# Mutating a nanobody against an ADP-ribosyl cyclase

The target was ADP-ribosyl cyclase/cyclic ADP-ribose hydrolase from Pentapetalae, possibly a single domain of it.

Target sequence: MATPIETPKASNSSSEFKFNYDIFLSFRGLDTRKKFTDHLYHALNRAGFRTFRDDDEIRRSENINSELQRAIKYSKMSLIVFSEDYASSNACLFEVQTILEHCKKSDHFILPVFYDVDPGRVKEQARDLEKKDSSEKTKGRSAALKEVASMAGMVLQNQEDG

Starting nanobody, numbered sequentially along the chain: QVQLVESGGGMVQPGGSLRLSCAASGFDIRFGALSWVRRAPGKGPEWVSTIIPVLDSTDYADSVKGRFTISRDNAKNTLYLQMNSLKPEDTALYYCAKERPDEGPGSAYWGQGTQVTVSS

This is the structural model for those sequences.
């Protein structure tokens, strides 16, 4: 019979890291969702969190992917705004996978925020990706979506839904 | 290394109050989801409350809503649980917990716990 007292584990001590950002903000930009993420971005900055926001209008090349990897590596945490169309973006899929891989190597906090979508819906979308494409690349991205969607997070619904 | 040290437990009469502290080291509590979990005698762990400081978000189990308040002091890197209107069923060993994503989902760092005893 296992007890909670047996669950505390020794951990690696945190080492002093030079971080460029407090928060890496991952989201899929649409006009309606961009308004929400714009407000979130500014609220985080007002609260004193230096926040990296991935702007779709700047993405152009593979150099952008290495820049994203650096931004994630040198952020204390990632905030991932899931929306109905997040999983339809190859750029967002790359980001969630990169964030999760970094989290496995460090004490990087991942906070999922589900905007007008619940965790079950995100996991369903991940399964749908695998049905359409059985490649190892898609399997990895689907697994990352499922794992992040299973983390403790915040579910937000449109306040107009009755 | 991540360490969590709970304190502030003790014996109190029903209707009384206690304030628990959880001193954290090895990480910045602003960048985490931090919880209080309790274990009553002969029972499994029961989630009590969670705070997500980045979002200024708090949540509580129904059994403690309105009586318990989770808070933090970022400068002291310390989590608190203010417990008011205590009942005998609140008797438990109280732990603070931080998610440990490098060990997979559901893993957590835990403290040693602090005992709260509410007796008439």
């Amino acid at each position: 019979m296992a007890t909670p007292i047996e669950t505390p584990k020794a951990s690696n001590s945190s080492s002093e890291f030079k971080f460029n950002y407090d928060i890496f903000l991952s989201f899929r930009g649409l006009d309606t969702r961009k308004k929400f993420t714009d407000h979130l971005y500014h609220a985080l900055n007002r609260a004193g969190f230096r926040t990296f926001r991935d702007d779709d209008e700047i993405r152009r090349s593979e150099n952008i992917n290495s820049e994203l990897q650096r931004a994630i590596k040198y952020s204390k945490m990632s905030l991932i705004v899931f929306s109905e169309d997040y999983a339809s973006s190859n750029a967002c899929l790359f980001e969630v996978q990169t964030i999760l891989e970094h989290c496995k190597k460090s004490d990087h906090f991942i906070l999922p925020v589900f905007y007008d979508v619940d965790p079950g819906r995100v996991k369903e979308q991940a399964r749908d990706l695998e049905k359409k494409d059985s490649s190892e690349k898609t399997k990895g991205r689907s697994a990352a979506l499922k794992e992040v969607a299973s983390m403790a997070g915040m579910v937000l619904q449109n306040q107009e839904d009755g | 290394q991540v360490q969590l040290v709970e304190s502030g437990g003790g014996m109190v009469q029903p209707g009384g109050s206690l304030r628990l502290s959880c001193a954290a080291s090895g990480f910045d509590i602003r960048f985490g989801a931090l919880s209080w979990v309790r274990r009553a005698p002969g029972k499994g762990p029961e989630w009590v409350s969670t705070i997500i400081p980045v979002l200024d978000s708090t949540d509580y189990a129904d059994s403690v809503k309105g009586r318990f308040t989770i808070s933090r002091d970022n400068a002291k890197n310390t989590l608190y649980l203010q417990m008011n209107s205590l009942k005998p069923e609140d008797t438990a060993l109280y732990y603070c917990a931080k998610e440990r994503p490098d060990e997979g989902p559901g893993s957590a760092y835990w403290g040693q716990g602090t005992q709260v005893t509410v007796s008439s």

All structures and binding effects described here were predicted by a model, and none was measured in an experiment.

Step 1. Binder Phe27, a CDR1 residue with no consistent target contact, was mutated to Asn. The variant was about as good a predicted binder as its parent, the starting design, which was retained. Asn27 only grazed target Asp107, so the position probably lay too far toward the edge of the interface to add much.

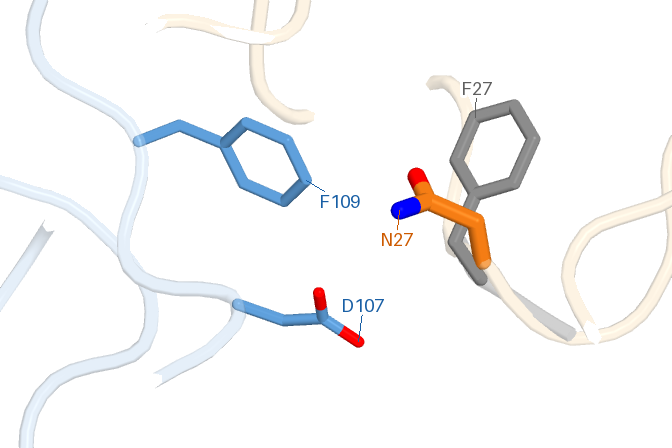
Binder Phe27 to Asn near target Asp107 and Phe109, with the old side chain in gray, the new one in orange and target residues in blue. Here and below, any dashes link polar atoms that lie close in one sampled model; the text follows the consensus of the predictions, so the two can differ.

Step 2. Arg100 to Gln changed a residue in the binder's CDR3 that had no stable contact with the target. This gave a poorer predicted binder and was dropped. The variant could not be placed reliably on the target, and the contacts did not explain the loss.

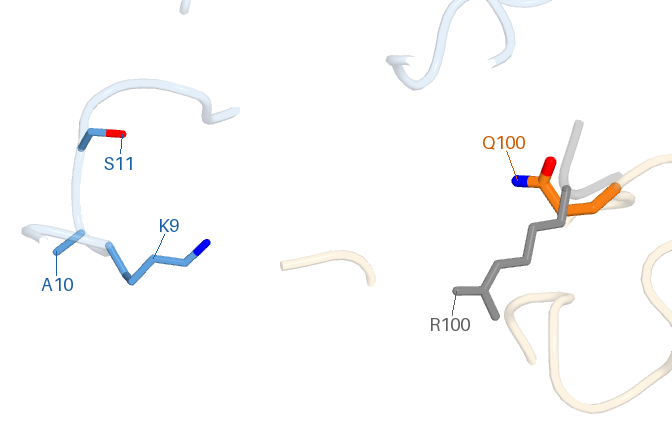
Binder Arg100 to Gln, shown with target Lys9, Ala10 and Ser11.

Step 3. Binder Phe27, still without a lasting target contact, was next mutated to Thr. The result was a poorer predicted binder, and the parent stayed. No dependable binding pose emerged. Since Asn had been tolerated, losing the ring was not a sufficient explanation; the β-branched Thr may have suited the CDR1 loop less well.

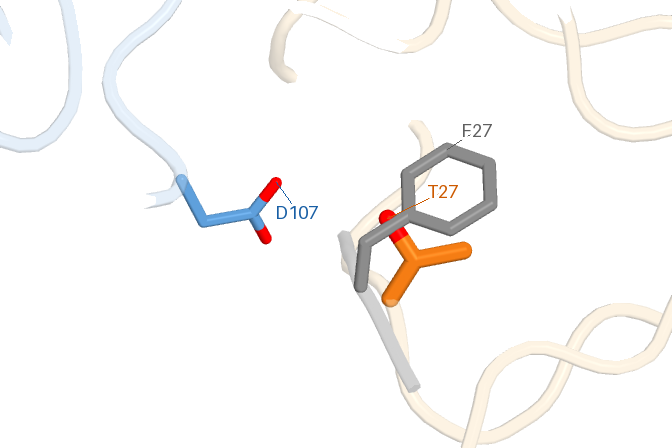
Binder Phe27 to Thr beside target Asp107.

Step 4. Arg30 to Asp reversed a charge in the binder's CDR1, where the Arg had rested against target Phe49, close to the likewise positive target Lys76. The variant was a much poorer predicted binder and was discarded. Its placement on the target was uncertain. Although Asp could in principle attract Lys76, the packing of the long Arg side chain against Phe49 probably mattered more.

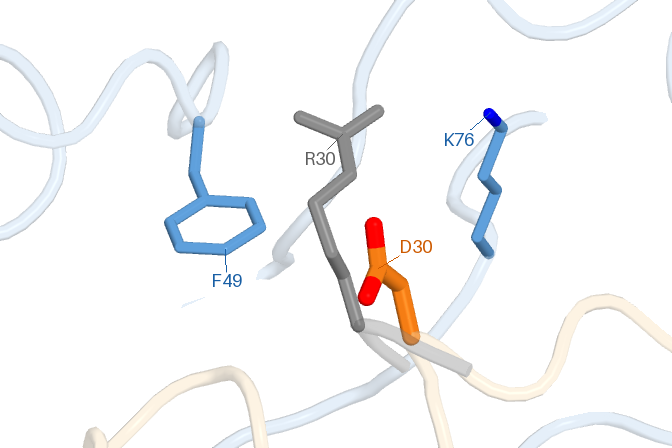
Binder Arg30 to Asp with target Phe49 and Lys76.

Step 5. Binder Phe31 in CDR1 was mutated to Asn. Its ring had nestled among target Asp22, Phe49, Lys76 and Met77. A much poorer predicted binder resulted, so Phe was kept. The model found no convincing pose, plausibly because a small polar amide could not replace a ring lying against aromatic and methionine side chains.

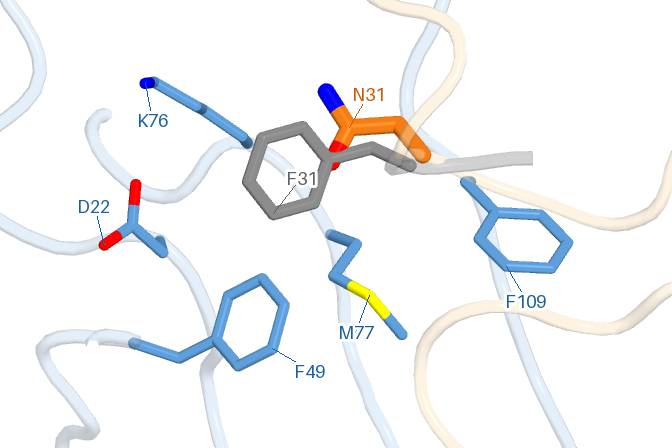
Binder Phe31 to Asn, laid onto the parent's pose, with target Asp22, Phe49, Lys76, Met77 and Phe109.

Step 6. Phe31 to Leu replaced the same binder ring, which touched target Asp22, Phe49, Lys76 and Met77, with an aliphatic group. This variant was also a much poorer predicted binder than the parent and was set aside. Again the pose was unresolved. Together with step 5, this suggested that the site needed the size or flat face of the ring as well as its hydrophobicity.

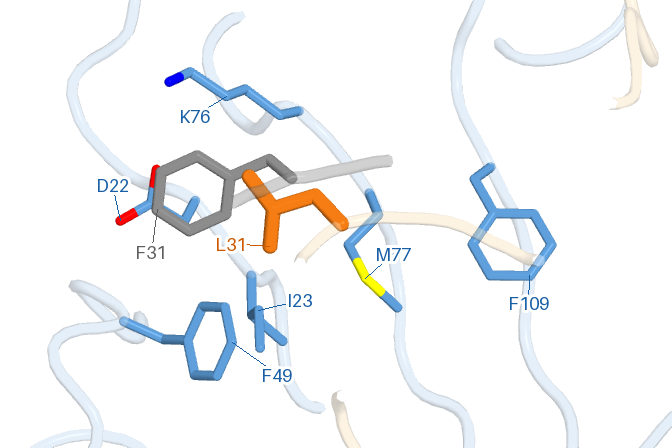
Binder Phe31 to Leu among target Asp22, Ile23, Phe49, Lys76, Met77 and Phe109.

Step 7. In CDR3, binder Pro105, which lightly brushed Glu147 on a target helix, was mutated to Glu. The mutation made a poorer predicted binder and was not kept. With no trustworthy pose, the cause remained open: the new carboxylate may have repelled Glu147, or the loop may have needed the rigidity of proline.

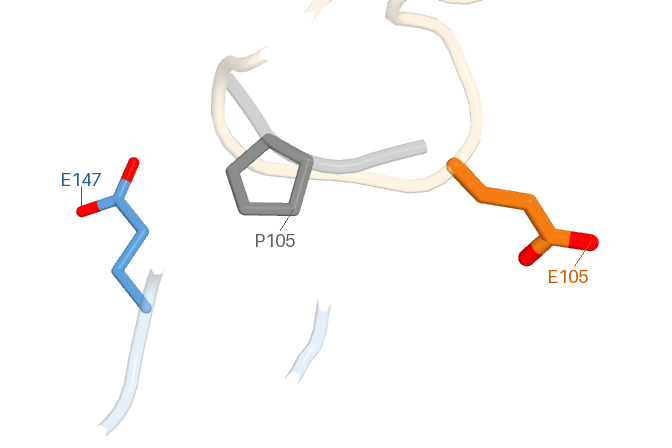
Binder Pro105 to Glu, laid onto the parent's pose, near target Glu147.

Step 8. Binder Pro101 in CDR3, which lay against target Cys103, was mutated to Asn. The variant was a much better predicted binder and became the parent. Asn101 kept the Cys103 contact, reached target Met151 and formed a hydrogen bond to the backbone of target Ile110. The gain likely came from engaging this target strand with a residue that, unlike proline, can donate hydrogen bonds.

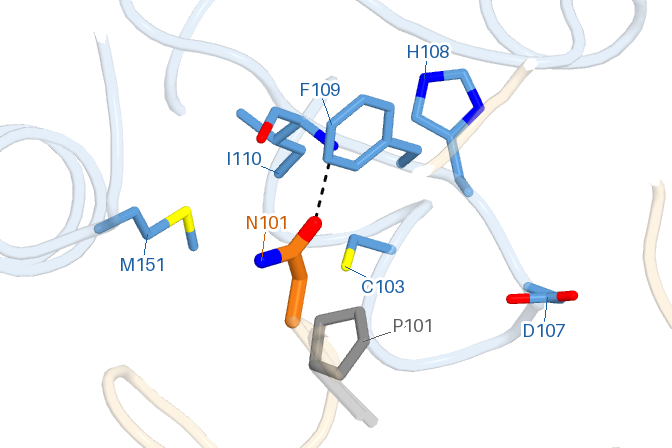
Binder Pro101 to Asn with target Cys103, Asp107, His108, Phe109, Ile110 and Met151.

Step 9. Phe27 to Asn was repeated on the new parent, in which binder Phe27 just reached target Asp107. This time it produced a poorer predicted binder, and it was dropped. Asn27 still grazed Asp107, but contacts elsewhere rearranged. Binder Lys98 lost a salt bridge to Asp107, binder Glu99 lost a hydrogen bond to the target Ala152 backbone, and binder Ala33 left target Phe109. New contacts from binder Phe31 and Glu99 to Phe109, and a hydrogen bond from binder Asn101 to the target His108 backbone, apparently did not compensate. Phe27 may have helped indirectly, by shaping CDR1.

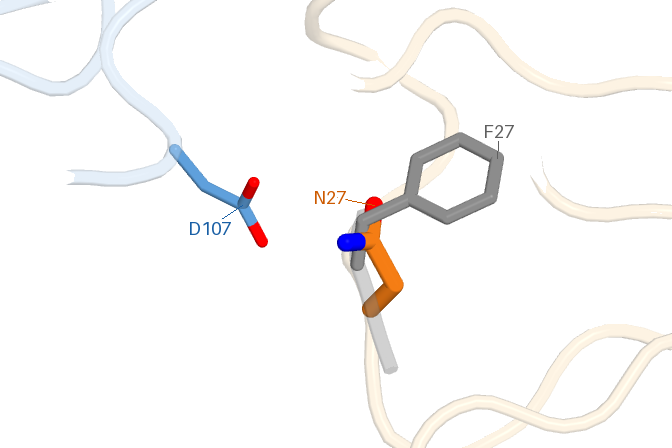
Binder Phe27 to Asn in the Asn101 parent, beside target Asp107.

Step 10. Pro53 to Ile altered a residue in the binder's CDR2 that had no persistent target contact. The variant was neither a clearly better nor a clearly poorer predicted binder, so the parent stood. Ile53 did not engage the target either, which probably explained the lack of effect.

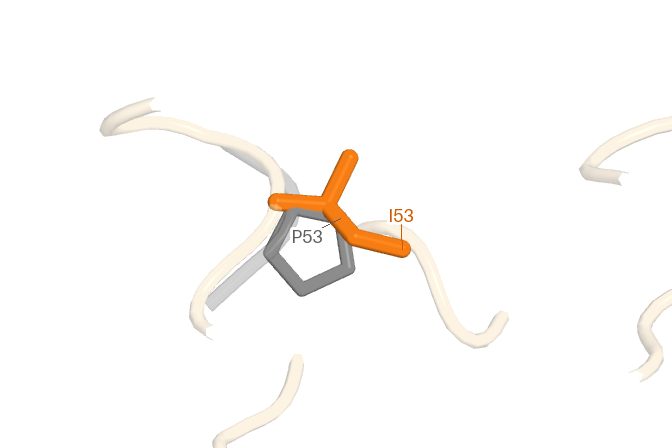
Binder Pro53 to Ile, with no target residue close enough to be drawn.

Step 11. Binder Asp102 in CDR3, which touched target Cys103, was mutated to Trp. The outcome was a poorer predicted binder, and Asp was retained. The indole spread over target Cys103, Lys104 and Glu147, but the binder lost its Lys98 salt bridge, its Glu99 hydrogen bond and the contact of its Pro105 with Glu147. The bulky ring seemed to gain surface at its neighbors' expense.

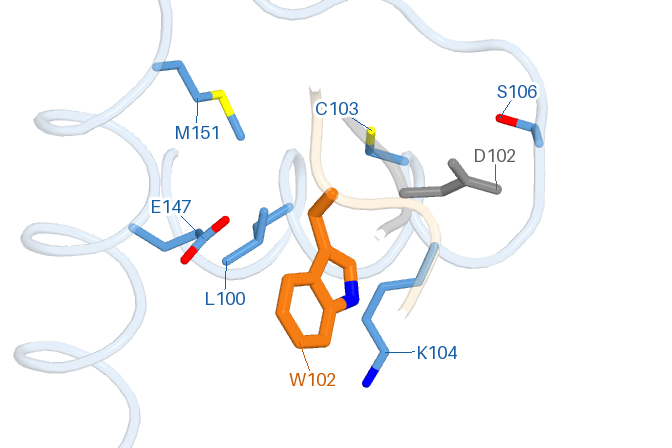
Binder Asp102 to Trp with target Leu100, Cys103, Lys104, Ser106, Glu147 and Met151.

Step 12. Ile52 to Phe enlarged a binder CDR2 residue that sat on target Leu111. The variant was a much poorer predicted binder and was rejected. Phe52 met target Ala152 instead, and the pose shifted. Binder Pro53 picked up target Met77 and Phe109, but binder Glu99 lost its hydrogen bond, while binder Asn101 left target Met151 and traded its bond to the target Ile110 backbone for one to His108. The ring was probably too large for the space over Leu111.

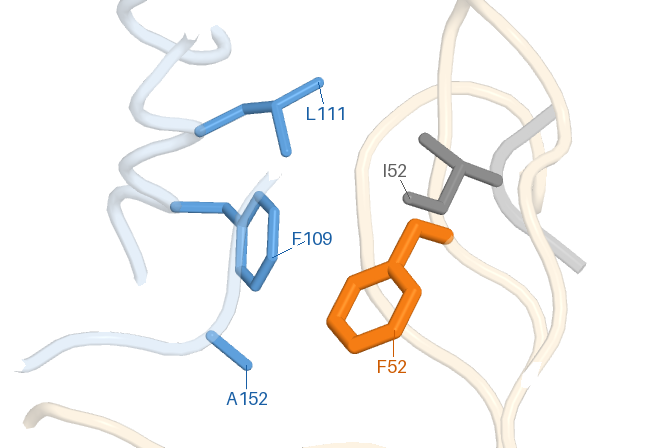
Binder Ile52 to Phe with target Phe109, Leu111 and Ala152.

Step 13. Binder Ala33 in CDR1, whose only partner was target Phe109, was mutated to Ile. This yielded a better predicted binder, which was carried forward as the parent. Ile33 spanned target Phe109, Leu111 and Ala152, and binder Glu99 and Asn101 also settled against Phe109. Fuller coverage of this hydrophobic patch apparently outweighed the loss of the same three binder contacts that had disappeared in step 11.

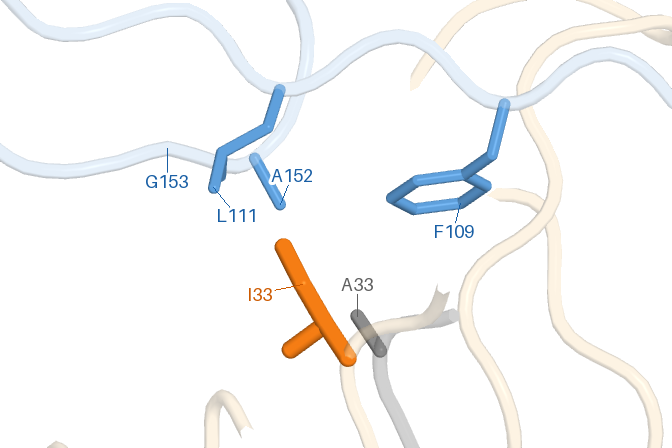
Binder Ala33 to Ile with target Phe109, Leu111, Ala152 and Gly153.

Step 14. Three mutations in the binder's CDR3 came together: Glu99 to Ala, Asn101 to Gln and Glu103 to Ala. Glu99 had leaned on target Phe109 and Ala152. Asn101 had touched target Cys103, Phe109, Ile110 and Met151 and bonded to the Ile110 backbone, while Glu103 had no regular partner. The combination was a better predicted binder and replaced the parent. Ala99 only skimmed Phe109 and Ala152, Gln101 kept the hydrogen bond and every contact except Cys103, and Ala103 stayed free. Binder Arg30 again lay near target Lys76. Removing two acidic groups near a largely nonpolar surface may have helped, as may the longer amide, but the effects could not be separated.

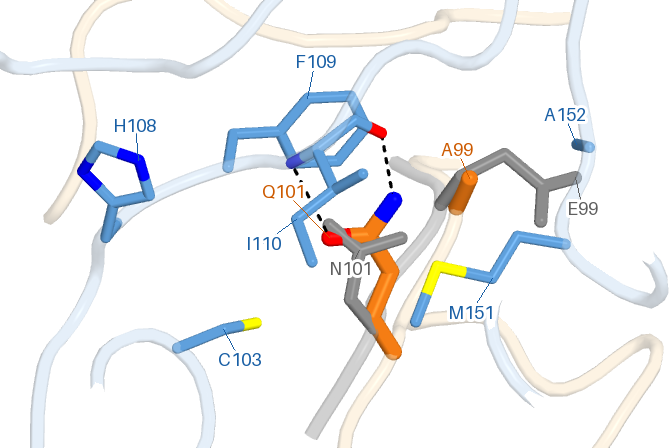
Binder Asn101 to Gln and Glu99 to Ala, with target Cys103, His108, Phe109, Ile110, Met151 and Ala152.

Step 15. Binder Gly32 in CDR1, in marginal contact with target Phe109, was mutated to Ser. That made a much poorer predicted binder, and the parent was kept. Ser32 was just as marginal. Binder Ile52 gained target Met154 and binder Pro53 gained Phe109, but binder Ile33 and Leu55 both came away from target Leu111. Glycine probably allowed a loop shape that seated those residues.

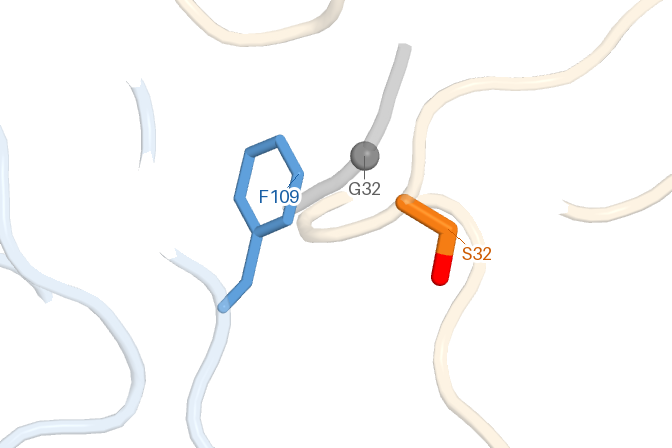
Binder Gly32 to Ser beside target Phe109.

The best design overall came from step 14 and was a much better predicted binder than the starting nanobody, with a confidently modelled interface. Relative to the start, it carried Ala33 to Ile, Glu99 to Ala, Pro101 to Gln and Glu103 to Ala.

Final sequence: QVQLVESGGGMVQPGGSLRLSCAASGFDIRFGILSWVRRAPGKGPEWVSTIIPVLDSTDYADSVKGRFTISRDNAKNTLYLQMNSLKPEDTALYYCAKARQDAGPGSAYWGQGTQVTVSS

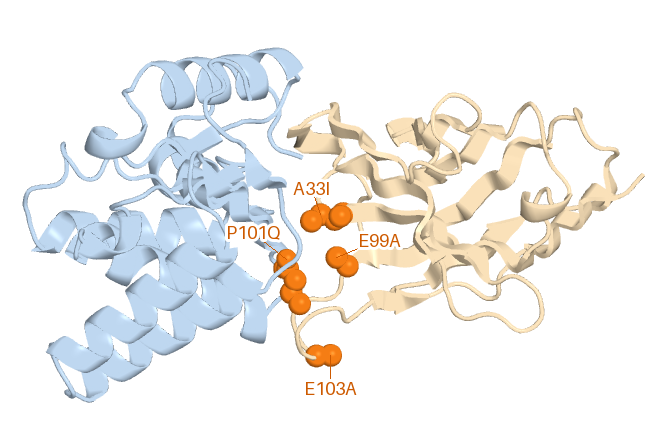
The whole final complex, with the target in pale blue, the binder in pale orange and side chains that differ from the start as orange spheres.

For this target, the predictions favored a mainly hydrophobic interface with a hydrogen bond to the target backbone. Around target Phe49 and Met77, they preferred an aromatic ring at binder position 31 and the long Arg over Asp at 30, with binder Val54 packed alongside. Over target Phe109, Leu111 and Ala152, they favored aliphatic binder residues: Ile33 and Ile52, joined by the unmutated Leu55. At binder position 101 they favored an amide, Asn or Gln, bonded to the target Ile110 backbone. Ala at binder positions 99 and 103 was supported only in combination with Gln101.

The predictions disfavored smaller side chains at binder position 31, bulky rings at 52 and 102, acidic residues at 30 and 105, and Ser in place of Gly32. They also favored keeping binder Phe27 and Arg100, even though neither made much contact with the target.